The starting design was a 73-residue, three-helix minibinder set against a DUF3775 domain-containing protein from Rhodobacterales. Every structure and outcome here was computed, and none was measured at the bench.

Target: MLAISSDKIAEVIILARELDRAENELDGFVNQLTGEEQIALVAVFWIGRGSFDASELAEAQQTAAREATTPTASYLKGSPHLADHLESGMEALGLNPTDAEEDLL

Starting binder: QEEDKAYRKLLRFFLKLLRKRKEKDGSPEEVLEKLQSLFNQYGDKLSPEQLERFQRYFKIFAEDYEEKKKESQ

The predicted pose of the binder on its target:
Amino acid sequence: MLAISSDKIAEVIILARELDRAENELDGFVNQLTGEEQIALVAVFWIGRGSFDASELAEAQQTAAREATTPTASYLKGSPHLADHLESGMEALGLNPTDAEEDLL
Amino acid sequence: QEEDKAYRKLLRFFLKLLRKRKEKDGSPEEVLEKLQSLFNQYGDKLSPEQLERFQRYFKIFAEDYEEKKKESQ
């Protein structure tokens, strides 16, 4: 069970793609998330990075919770390819807003 | 509900436009125009909080465009 909504993940992706000028906004958005949401966000990132498979979501979240020694916003801002990995993680978990094309229109 | 669906559509489209801009030929001006058009179409369906967040994201994007425009001059 993933504690963070796909809408919130998408907002983080938007901020991360503009990180040069959205750093403060990313900090604020992530810091306002609950601890469980922050853990989930890190797990999505790790799945997108290939560190965990999508079927290992529970393990990724448990690891993120156990190894939380750096503020989540700081960790994510320092991570290479943050936006790409978050987007890939969403896709792997079936949360992909771009593939939910029941259009949608 | 309806507000959430509209907001989700805006976020998805915003993500698609940002990806296009990053990959190739997308004109930043065209991206801004499309975002404004989507905002005009769906903006009144958003809650006040969703509206404020989207406007803030749009401002960040627009400021980035203005900075990059200066650097290319």

Helices 1 and 3 formed the binding face. Binder F14, L15, L18 and Y57 gathered around target I14, while binder Y7, R53 and Y57 made polar contacts with target E11. Around them, basic side chains paired with target D7, E18, E25, E87 and E101. Each variant was made from the best binder so far, the parent, and compared with it.

The first variant combined Y42->N and I60->F. Y42, on helix 2, had no steady target contact, while I60, on helix 3, lay against target E18, R21 and A22. The pair seemed to help predicted binding greatly and became the parent. F60 kept those neighbours and also reached target E25, whereas N42 still had no steady partner. The broader aromatic surface was the likelier cause, although the edits were not separated.

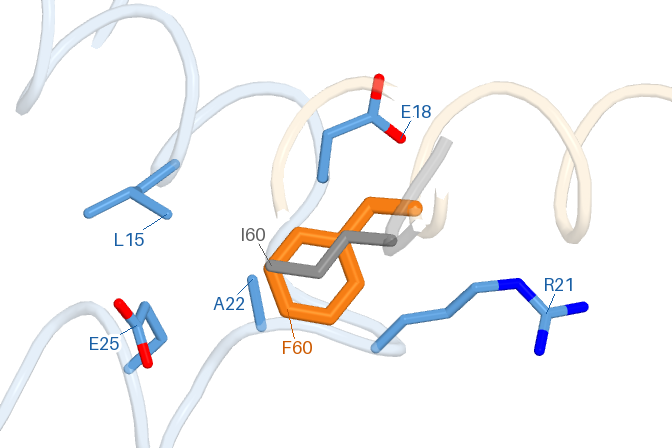
I60->F beside target L15, E18, R21, A22 and E25, with the old side chain gray, the new one orange and target residues blue. Here and below, any dashes link polar atoms that lie close in one sampled model; a bond that most other predictions lack is treated as absent in the text.

L18->F changed a helix 1 leucine that rested on target I14 and R17. It appeared to impair modelled binding severely. The ring kept both contacts and added target E18, so the local contacts did not explain the loss; perhaps its bulk fitted poorly.

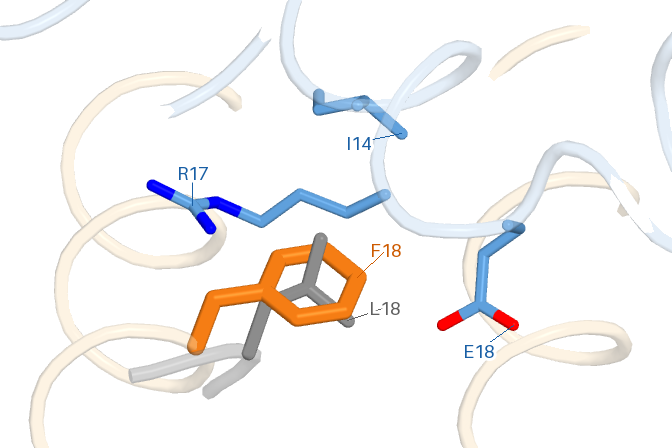
L18->F with target I14, R17 and E18.

Next came A6->I, R8->F and R12->M, all on helix 1. A6 had no steady partner, R8 formed a salt bridge with target D7, and R12 touched target P97. According to the prediction, this variant bound better than the parent, and all three edits were carried forward. F8 spread across target S6, D7, A10, M90 and P97, M12 stayed on that proline, and I6 remained off the interface. Covering a partly nonpolar patch plausibly outweighed the lost salt bridge, though no edit could be credited alone.

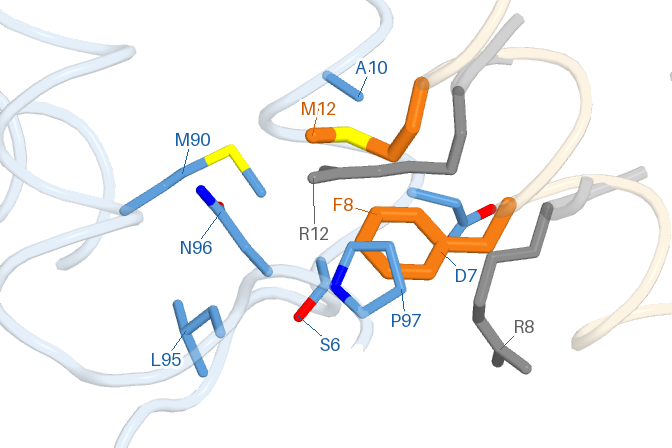
R8->F and R12->M with target S6, D7, A10, M90 and L95 to P97.

L18->F was then tried in the new parent, where the leucine still met target I14 and R17. It left the design a much weaker predicted binder. Again the ring added target E18, and the repeat suggested that this site preferred the size and shape of leucine.

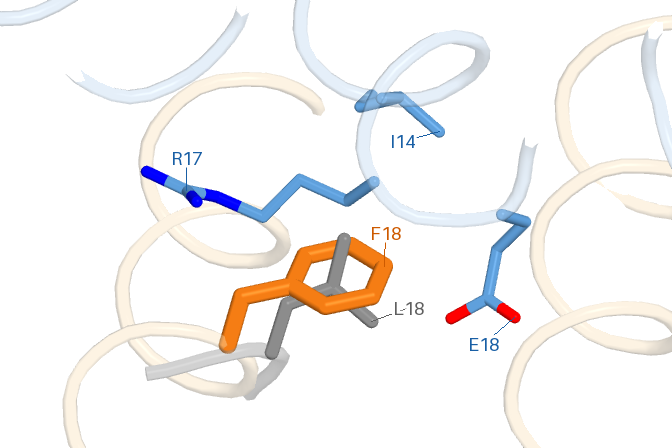
L18->F in the new parent, beside target I14, R17 and E18.

P28->A replaced a helix 2 proline that made no lasting contact with the target. It seemed to hurt predicted binding. Alanine made none either, leaving the contacts uninformative; the proline may have helped set the binder's own geometry.

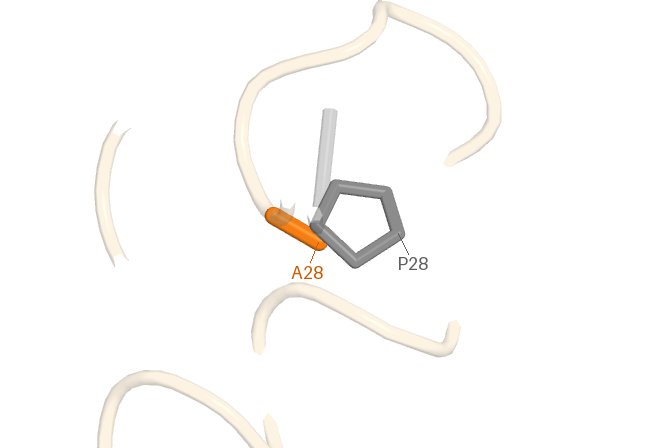
P28->A, with no target residue near enough to draw.

L38->F and F60->L came together. L38, on helix 2, touched target L105, and F60 covered target E18, R21, A22 and E25. The pair appeared to impair computed binding badly. F38 had no stable contact, and L60 no longer reached target A22 or E25. Either loss could have mattered, and the second fitted a need for a broad ring at position 60.

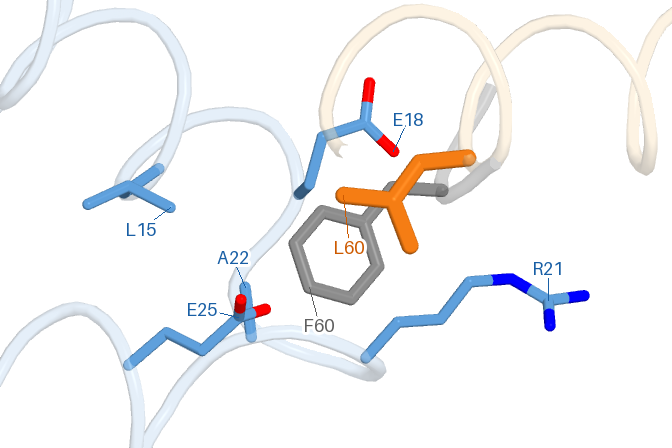
F60->L with target L15, E18, R21, A22 and E25.

Another variant carried F13->E, Y57->F and D64->Y. F13 had no steady partner, Y57 hydrogen-bonded to target E11 while lying on target I14 and L15, and D64 paired with target R21. The prediction had it binding far worse than the parent. F57 lost target E11, Y64 kept its neighbour but not the salt bridge, and E13 only grazed target L105. Binder L18 also came off target I14 and R17. The missing polar bonds were reasonable suspects, but their effects could not be disentangled.

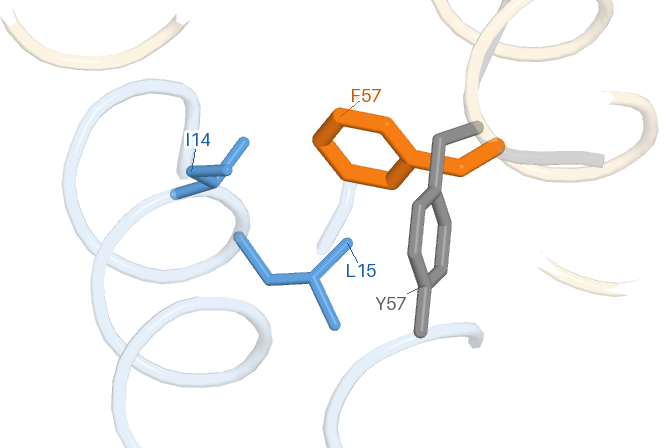
Y57->F with target I14 and L15, the old binder laid onto the new pose.

E63->K reversed the charge of a helix 3 residue lying against target R21. That alone left a much weaker binder in the model. K63 held no steady contact, and the binder's own R21 now sat near target R21. Most likely the target arginine favored an acidic neighbour and repelled the lysine.

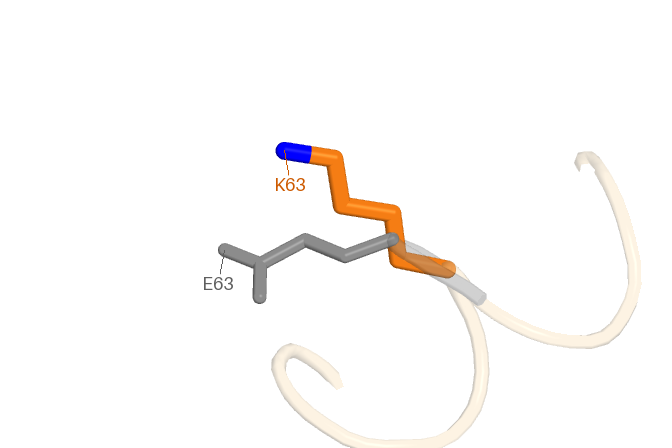
E63->K, the old binder laid onto the new pose, with no target residue close enough to draw.

R19->H and E63->Y altered, respectively, a salt bridge to target E87 and the contact with target R21. Together they seemed to hurt predicted binding greatly. H19 made a hydrogen bond to target E87 instead, and Y63 still touched target R21, but binder E67 lost its salt bridge to that arginine. Weaker charge pairing at either site may have been responsible.

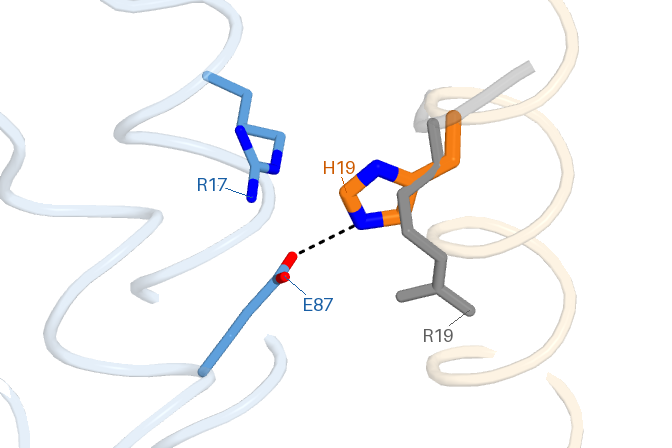
R19->H with target R17 and E87.

F60->Q exchanged the ring lying across target E18, R21, A22 and E25 for an amide. It appeared to impair modelled binding sharply. Q60 merely brushed target R21, and binder L18 lost target I14. This single edit was the cleanest evidence for the ring, which probably worked by covering the alanine and the nonpolar stems of the charged side chains.

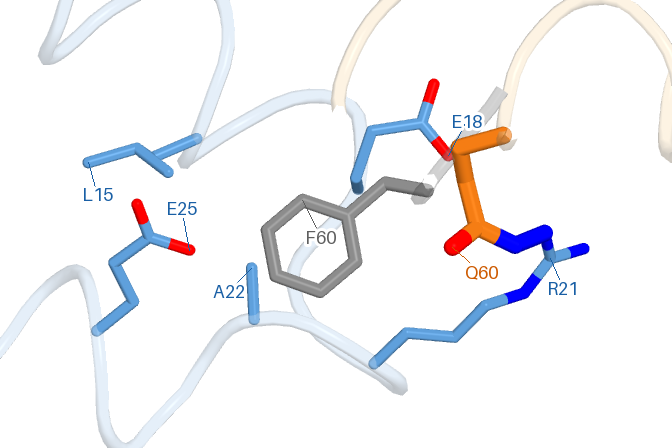
F60->Q with target L15, E18, R21, A22 and E25.

L15->V, K22->E and F61->K followed. Binder L15 sat on target A10, I13 and I14, K22 paired with target D84 close to the like-charged target R17, and F61 skimmed target E18. The variant was predicted to bind worse than the parent. V15 kept its neighbours and added target E87, while E22 scarcely met target R17. K61 formed a salt bridge with target E18, but binder R21 lost its own, so the new pairing may simply have displaced an old one.

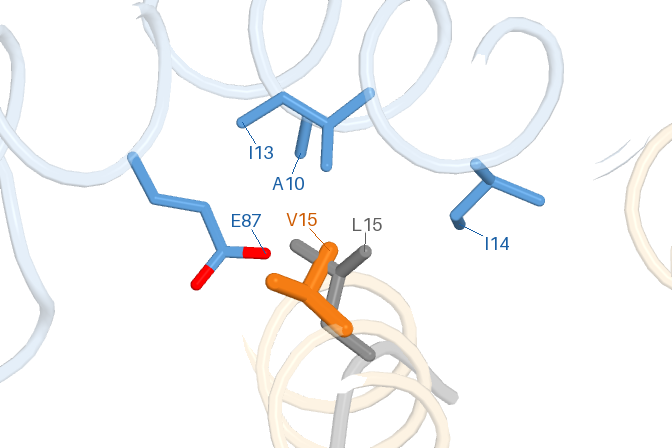
L15->V with target A10, I13, I14 and E87.

L11->M was paired with M12->R. L11 nestled among target D7, A10, E11 and I14, and M12 touched target P97. The edits left a far weaker predicted binder. M11 retained only target I14. R12 gained salt bridges to target D7 and E101, yet binder F8 lost target S6, M90 and P97. The added charge pairs apparently could not repay the lost packing.

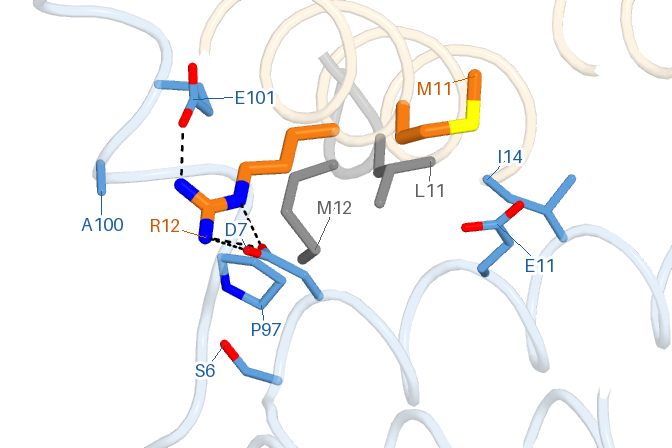
L11->M and M12->R with target S6, D7, E11, I14, P97, A100 and E101.

L11->T, L38->A and E63->L changed the same nestled leucine, the contact with target L105 and the neighbour of target R21. The set seemed to hurt computed binding severely. T11 touched only target A10, and binder Y7 and R53 stopped packing against target E11. A38 met target L104 and L105, while L63 stayed on target R21. Thinner packing at position 11 or the missing charge at 63 could have accounted for it.

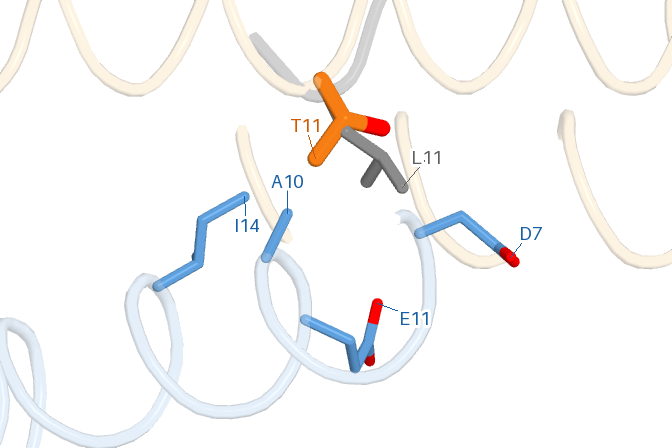
L11->T with target D7, A10, E11 and I14.

L11->K, E63->Q and E67->Y again changed the leucine beside target A10 and I14, along with the glutamates that met target R21. They appeared to impair predicted binding drastically. The binder could not be placed reliably, so there were no new contacts to read. Putting a charge into a packed site while removing the arginine's acidic partners was a plausible cause.

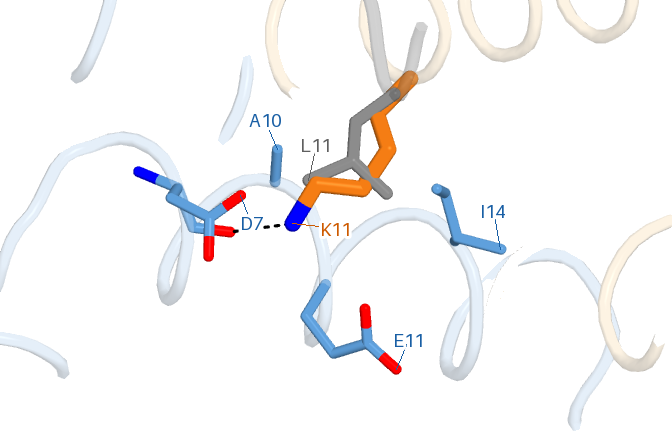
L11->K with target D7, A10, E11 and I14.

Y57->N replaced the tyrosine that hydrogen-bonded to target E11 and lay against target I14 and L15. By the prediction, this variant bound far worse than the parent. N57 kept the hydrogen bond but packed only against target I14, and binder R53 lost its salt bridge to target E11. The hydrogen bond alone seemed insufficient without the ring.

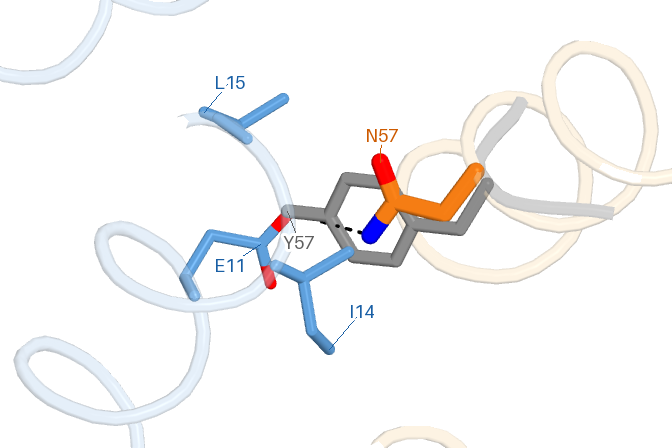
Y57->N with target E11, I14 and L15.

L38->A, now on its own, shortened the leucine touching target L105. It left the design a stronger predicted binder and was kept. A38 met both target L104 and L105, binder L10 reached target L104, and binder N42 hydrogen-bonded to that residue's backbone. The smaller side chain probably let the target's C-terminal end settle closer, a benefit apparently masked earlier by L11->T and E63->L.

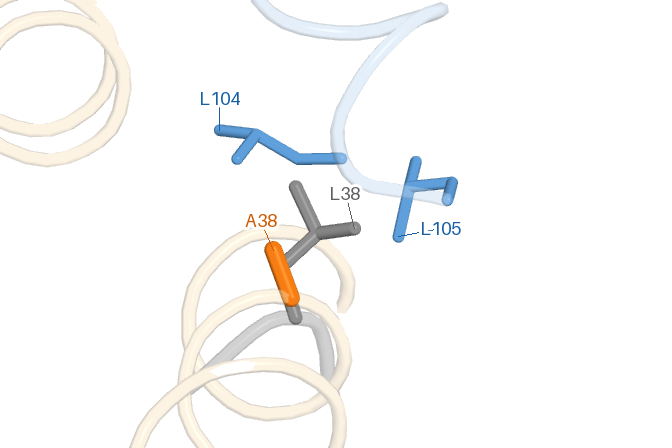
L38->A with target L104 and L105.

That variant was the best overall, carrying A6->I, R8->F, R12->M, L38->A, Y42->N and I60->F. It had a confidently modelled interface and was predicted to bind far better than the start.

Final binder: QEEDKIYFKLLMFFLKLLRKRKEKDGSPEEVLEKLQSAFNQNGDKLSPEQLERFQRYFKFFAEDYEEKKKESQ

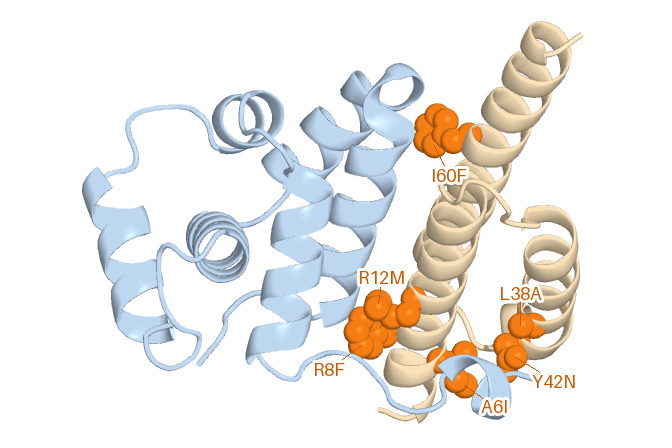
The final complex, with the target pale blue, the binder pale orange and side chains changed from the start as orange spheres.

Taken together, the predictions favored a closely fitted nonpolar centre with matched charges around it. On binder helix 1, that meant leucines at 11, 15 and 18 around target I14, with F8 and M12 toward target P97. On helix 3, they favored Y57, offering both a ring and a hydrogen bond to target E11, and a broad aromatic at 60. On helix 2, a small residue at 38 suited target L104 and L105. At the rim, the favored designs kept acidic E63 and E67 by target R21, and binder arginines 19, 21 and 53 opposite target E87, E18 and E11.

Single edits supported the preferences at binder positions 18, 38, 57, 60 and 63, as well as keeping P28; the others rested on combined edits and contacts. The predictions argued against a phenylalanine at 18, a small polar replacement at 57 or 60, a positive charge at 63, and new salt bridges gained at the expense of existing packing.